Designing a nanobody against a mobile element protein

How can a binder cover oily side chains while satisfying the charged groups and backbone atoms around them? Burying hydrocarbon is favourable, but a polar group taken out of water needs a new partner. Our target, a mobile element protein from Pseudomonadota, poses this problem across helices, strands and loops.

Target sequence: MDNATLIGIDLGKHTFHLHGQDSKGKAVFRKKLSRKQLIEFFSIFHACTIVMEACAGLHYMARKLATFGHMVNLISPQFVRPFVK

Starting nanobody: QVQLVESGGGLVQAGDSLRLACAASGIINLDIHIGWFRQAPGKEREYIARIRASQDIAYYADSVKGRYTISRDNAKNTAYLQMNSLKPEDTANYYCAAILLRLVISEDDSSIYWGQGTQVTVSS

This is the structural model for those sequences.
Amino acid sequence: MDNATLIGIDLGKHTFHLHGQDSKGKAVFRKKLSRKQLIEFFSIFHACTIVMEACAGLHYMARKLATFGHMVNLISPQFVRPFVK
Amino acid sequence: QVQLVESGGGLVQAGDSLRLACAASGIINLDIHIGWFRQAPGKEREYIARIRASQDIAYYADSVKGRYTISRDNAKNTAYLQMNSLKPEDTANYYCAAILLRLVISEDDSSIYWGQGTQVTVSS
């Protein structure tokens, strides 16, 4: 049912903003998580593709999320923010 | 609504096995993700394993690979953690957690549900 295959992650002021899409590009959820909650969420969530900004503070996070079996792509900020903030 | 209840903890000897259960209630027709965590005294909570109910695909932390096995019973909305060859360093409070993502587009924290924990104590 909640068949998210791609999750975009934007960095807000104090939180991470998640935008989940299914394989057809349809939005299926949005969440706002703290750093600790982000790690907990993806330690439980099914393996998916994660796309997030390539900035200094997120390289560690990308490696951490990959240890849970996710495919993590760091990209330019201009490509991470489709509809958010 | 959603409640997670862990069971199966207890006091055992090194080398023993234990099977923990995480029973989820208040869930209707859901593809549920269940994970297991543990917290030893004075340490932060540690991820150990997870499974997706609709797929029989499990993931394990490196610290427990080979000794722990996670499984599920979808008819009972229950996930199991089989822990073999237990060591004193496995002593911890064991928690299950679940993620429920329905057709709700929400920016709140309520998507992760935690159980109360079950204590596992392994003596030498």

All structures and binding effects here are computed, and none has been measured. Numbering is sequential along each chain and follows no antibody scheme. Residues belong to the binder unless identified as the target's. Each trial alters the template, meaning the best design so far.

Trial 1. Q: Is predicted binding tighter or looser after R50M in CDR2 and E107Y in CDR3? A: Looser. Both changes replace a charge with a more hydrophobic group. Neither the start nor this variant can be placed reliably on the target, so contacts cannot tell us why. The start remains the template.

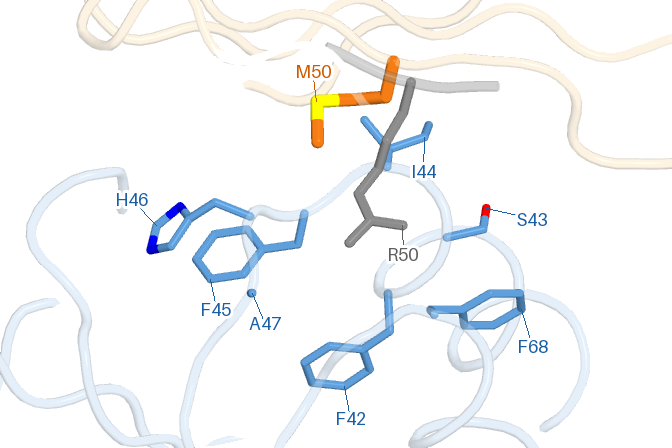
R50M, with the old side chain in gray, the new in orange, and target residues including I44, F45 and F68 in blue. The close-ups each come from a single predicted structure, whose polar contacts are dashed; some don't hold up in repeat predictions, and the text doesn't count them.

Trial 2. Q: Does a variant with G35S in CDR1 and Y59V in CDR2 retain less predicted affinity than the template? A: Yes, it retains less. One change adds a small polar side chain and the other removes an aromatic ring, but with the binding geometry still uncertain, we cannot blame either. Both are dropped.

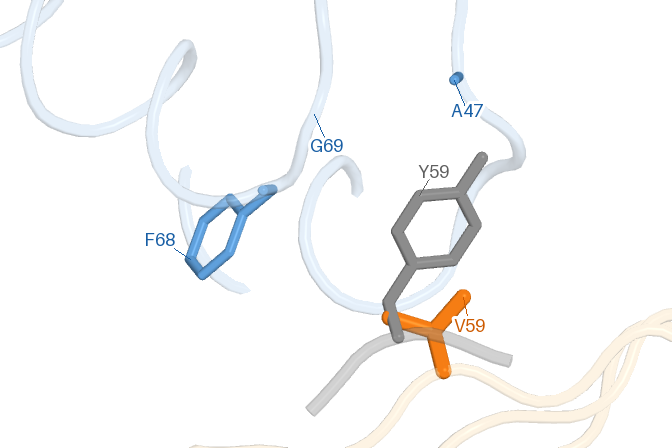
Y59V, with target A47, F68 and G69.

Trial 3. Q: Do I105Y and E107S, both in CDR3, favour or disfavour modelled binding? A: They favour it. A credible arrangement now emerges, with Y105 lying against target V28 and F29, and S107 linked to target K31 by a backbone hydrogen bond. An aromatic ring plausibly suits that hydrophobic stretch of strand, though either change could be responsible. Both enter the template.

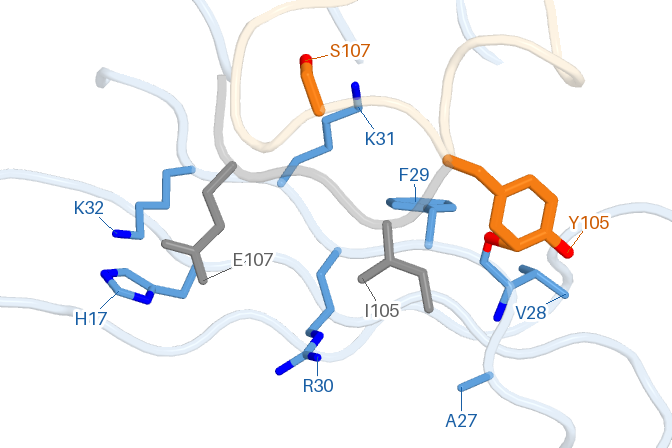
I105Y and E107S, with target V28, F29, R30 and K31.

Trial 4. Q: How would H33L in CDR1 and R50I in CDR2 change predicted engagement with the target? A: They weaken it greatly. In the template, H33 rests against target I44, F45 and H46, hydrogen bonding to the last. R50 touches target I44 and F68 and bonds to the target backbone at F45 and F68. Hydrocarbon side chains cannot make these bonds, which may be why the variant has no dependable placement. We keep the template.

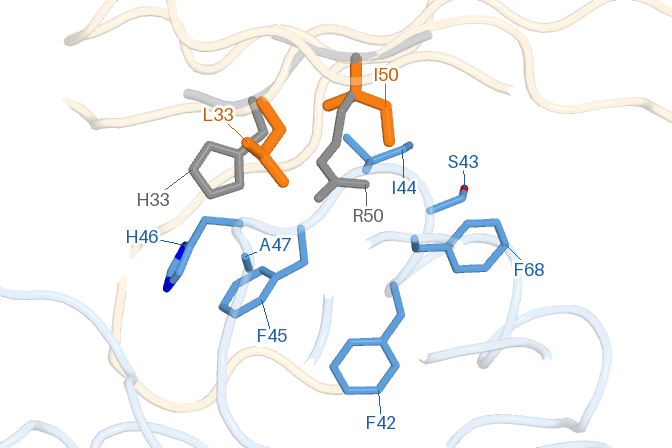
R50I and H33L overlaid on the earlier design's pose, with target I44, F45, H46 and F68.

Trial 5. Q: Should we expect tighter or looser binding after H33N in CDR1 and D108T in CDR3? A: Tighter. The smaller, still polar N33 keeps contact with target I44 and F45 and a hydrogen bond to target H46. T108 preserves the backbone pairing with target K32. Elsewhere, R52 gains a hydrogen bond to target H46, and Y59 to the backbone of target T67. Perhaps asparagine lets CDR2 settle closer, but its effect is not isolated. Both changes carry forward.

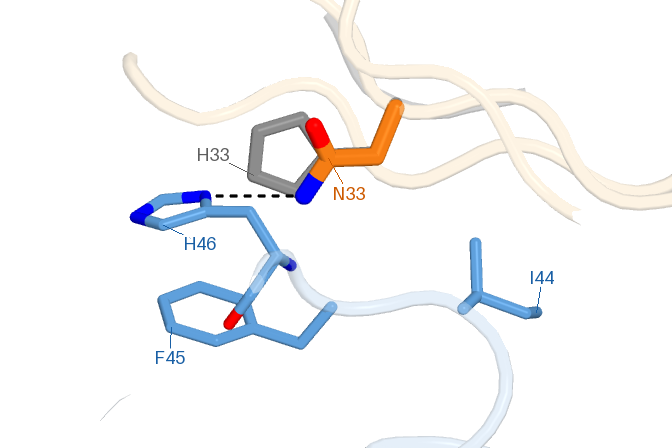
H33N, with target I44, F45 and H46.

Trial 6. Q: With I99L and S110A in CDR3, is computed affinity lower than the template's? A: Yes, it is lower. L99 covers target F41, I44 and F45 as isoleucine does, while position 110 shifts from target Q37 to target F41. New packing appears elsewhere, but N33, R50 and Y59 lose hydrogen bonds, possibly a poor exchange. The pair is set aside.

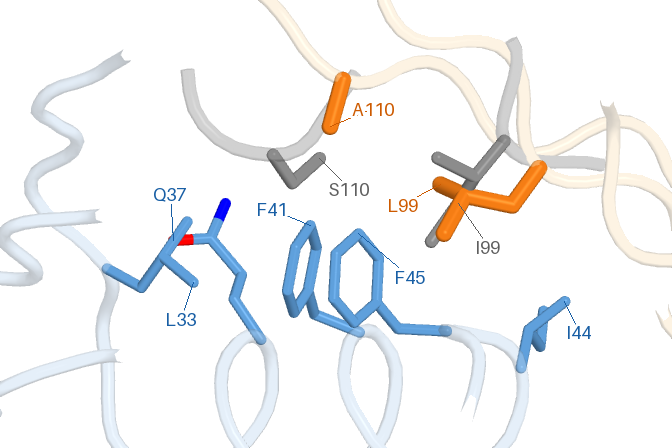
I99L and S110A, with target Q37, F41, I44 and F45.

Trial 7. Q: Do I34Y in CDR1 and S54I in CDR2 favour or disfavour predicted binding? A: They favour it. Yet before and after, position 34 only grazes target I44 and position 54 has no lasting contact. Framework R45 gains a salt bridge to target E40, while Y105 loses contact with target D2. The benefit seems indirect, and both changes join the template.

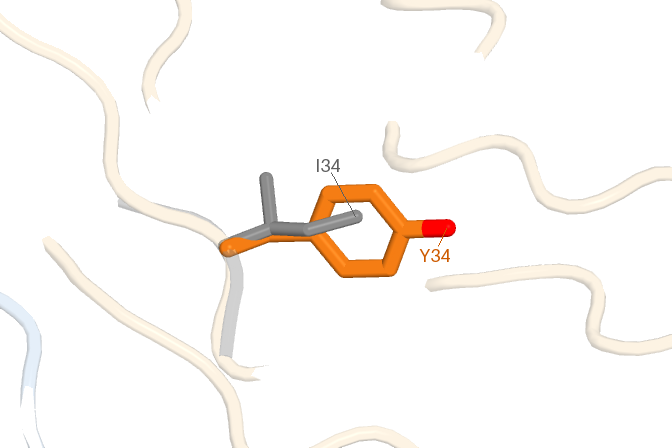
I34Y, with no target residue near enough to draw.

Trial 8. Q: How would L101I and S107N in CDR3 alter modelled engagement? A: They leave it about unchanged. I101 keeps target F45 and H46 but loses target N3. Position 107 swaps its backbone hydrogen bond with target K31 for a bond to the backbone of target R30. Other contacts come and go, perhaps cancelling out. The template stands.

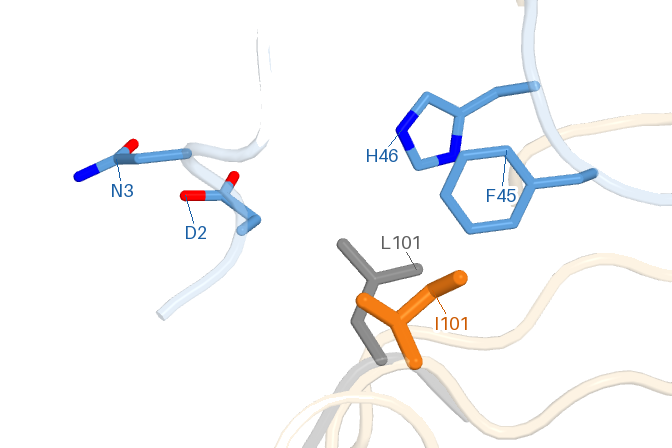
L101I, with target N3, F45 and H46.

Trial 9. Q: Tighter or looser predicted binding after Y105F in CDR3? A: Neither, really. Removing the hydroxyl costs the hydrogen bond to the backbone of target A4, but the ring still meets target V28 and F29. This suggests that the ring matters more than its hydroxyl. Tyrosine stays.

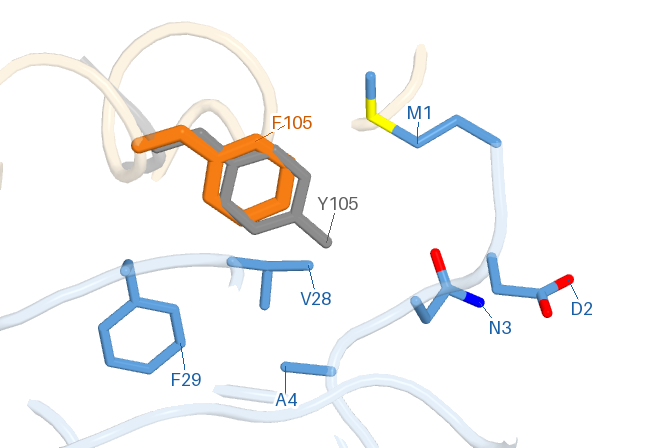
Y105F, with target A4, V28 and F29.

Trial 10. Q: Does the CDR3 variant with R102V and T108Y retain less modelled affinity than the template? A: Yes, less. Position 102 has no persistent target contact in either form. Y108 keeps the backbone pairing with target K32 and adds packing against target R30. These contacts do not explain the decline, and neither change is kept.

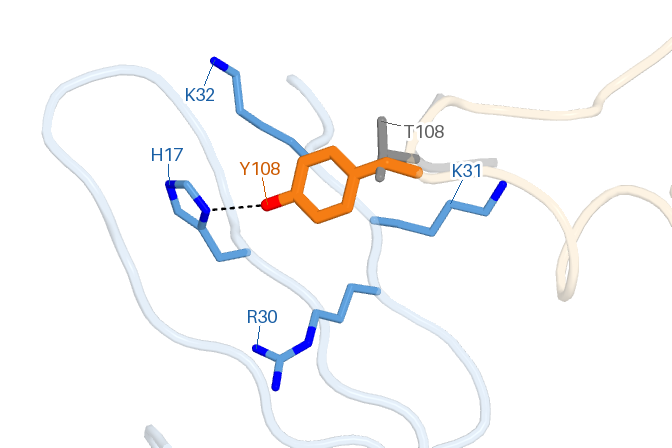
T108Y, with target R30, K31 and K32.

Trial 11. Q: Does I99L alone favour or disfavour computed binding? A: It favours binding. Leucine meets the same target F41, I44 and F45, but branches farther from the backbone, which may let its neighbours readjust. N33 trades some packing for a hydrogen bond to the backbone of target I44. Y59 gains contact with target H46 and moves its hydrogen bond from the target backbone at T67 to A47. L99 enters the template. This casts suspicion on S110A in trial 6, although the template has since changed.

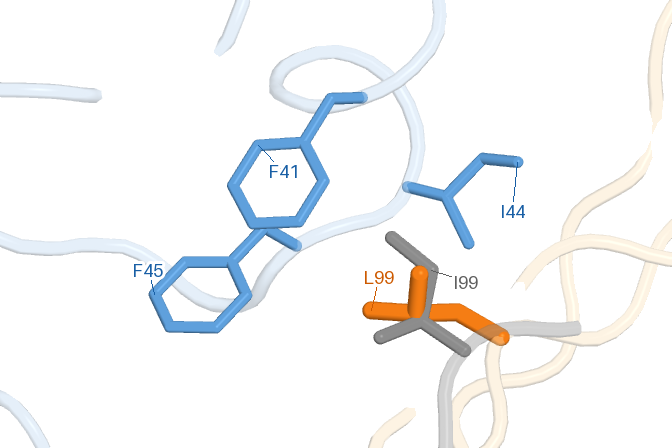
I99L, with target F41, I44 and F45.

Trial 12. Q: What would L103R in CDR3 do to predicted engagement? A: It leaves engagement much the same. Both side chains merely brush target K31, so exchanging hydrocarbon for charge probably has little to act on. Leucine remains.

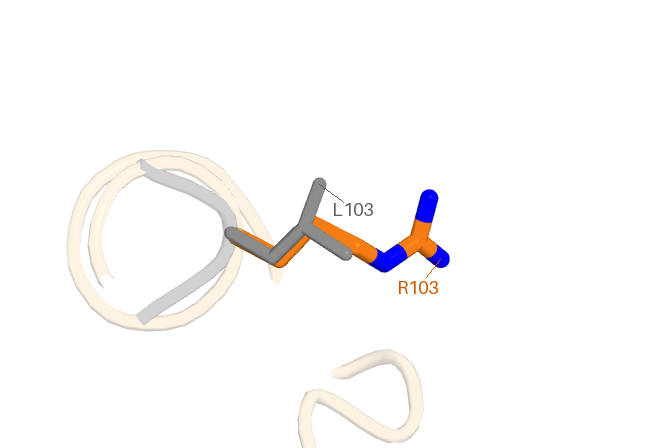
L103R, with no target residue close enough to show.

Trial 13. Q: Is modelled binding tighter or looser after Y105F and D109G in CDR3? A: Looser. F105 holds target V28 and F29 but gives up target D2 and A4, and framework W114 loses its hydrogen bond to target E40. Position 109 hardly reaches target K31 either way. Since Y105F is neutral on an earlier template, glycine's flexibility or the combination may be responsible. Neither is adopted.

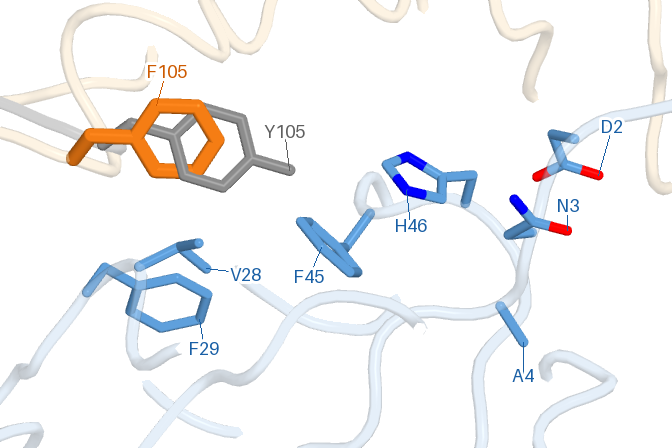
Y105F, with target D2, A4, V28 and F29.

Trial 14. Q: Do D109G and S110A in CDR3 leave less predicted affinity than the template has? A: No, about the same. Position 109 still only skims target K31, and neither serine nor alanine at 110 makes a sustained contact, consistent with so little effect. We keep the template.

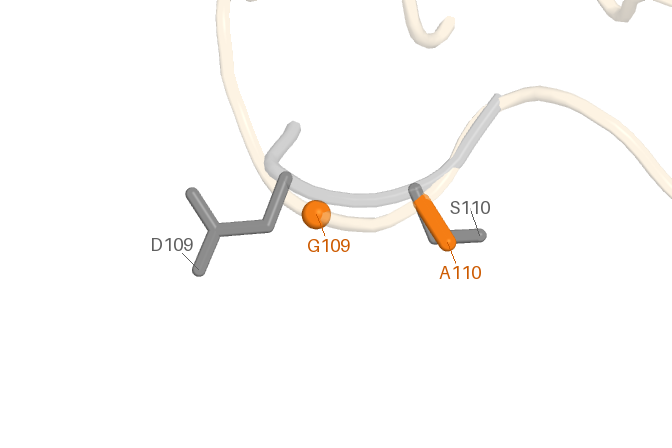
D109G and S110A, with no target residue near enough to draw.

Trial 15. Q: Is S110A alone expected to favour or disfavour binding? A: It strongly disfavours binding. Unlike the template's serine, A110 settles against target K31. Meanwhile N33 and Y59 lose their hydrogen bonds to the target backbone, and Y59 leaves target H46. Alanine may shift the loop and tilt the binder, an effect that G109 could absorb in trial 14. Serine stays.

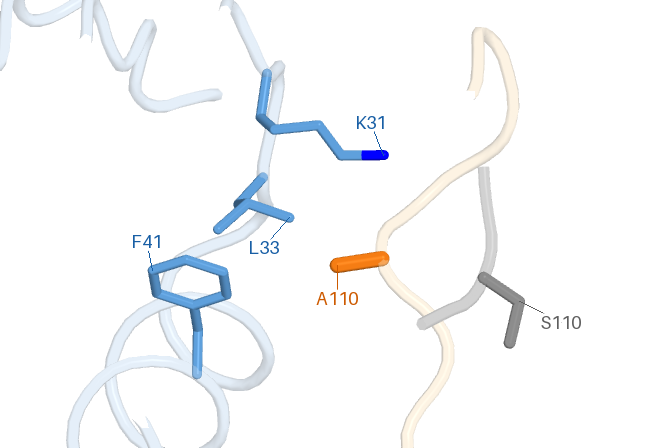
S110A, with target K31, L33 and F41.

Trial 16. Q: How would Y59N in CDR2 and L101F in CDR3 change computed engagement? A: They weaken it greatly. The short N59 loses tyrosine's hold on target H46 and A47 and scarcely reaches target F68 and G69. F101 keeps contact with target F45 and H46. Hydrogen bonds appear elsewhere, but those from N33 to target H46 and W114 to target E40 vanish. Losing tyrosine is a plausible cause, though the bulk of F101 may contribute. Both are discarded.

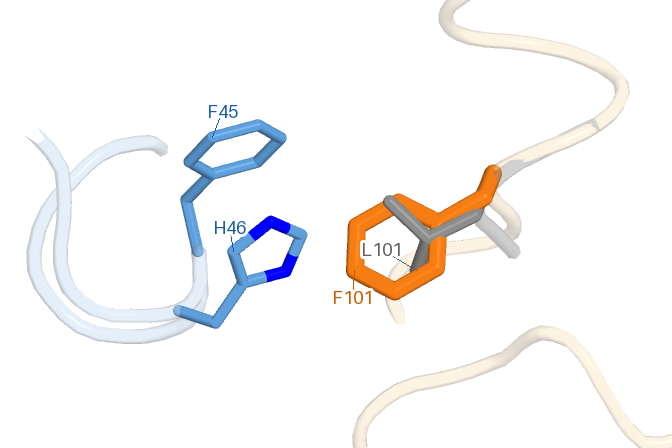
L101F, with target F45 and H46.

The best design comes from trial 11 and carries H33N, I34Y, S54I, I99L, I105Y, E107S and D108T. It is predicted to bind far better than the start, with moderate confidence in its interface.

Final sequence: QVQLVESGGGLVQAGDSLRLACAASGIINLDINYGWFRQAPGKEREYIARIRAIQDIAYYADSVKGRYTISRDNAKNTAYLQMNSLKPEDTANYYCAALLLRLVYSSTDSSIYWGQGTQVTVSS

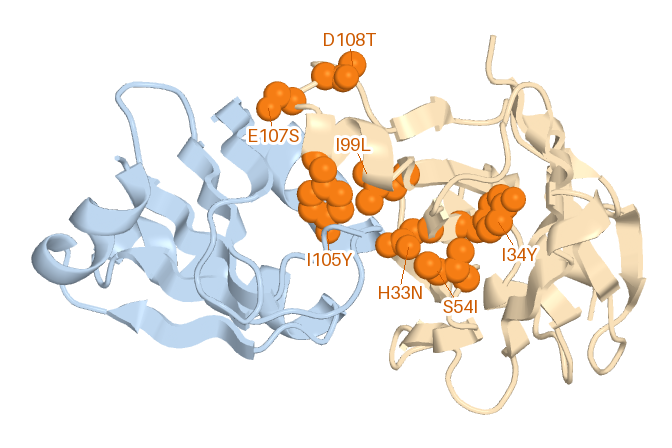
The final complex, with the target pale blue, the binder pale orange and side chains that differ from the start as orange spheres.

So what does this target want? The predictions favour hydrophobic cover for target F41, I44 and F45, supplied by L99 with L101, V104, I112 and framework F37, and an aromatic ring at 105 against target V28 and F29. Around these they favour hydrogen bonding side chains: a compact N33, with R50, R52 and Y59, serving target H46 and the nearby backbone. Framework R45 and W114 partner target E40, while position 108 holds the target strand through backbone hydrogen bonding.

The predictions argue against making 33 and 50 both hydrocarbon, shortening 59 while enlarging 101, or replacing S110 with alanine on its own. They offer no reward for charge at 103, and they caution against assuming that extra contact helps or that a residue off the interface is free to change.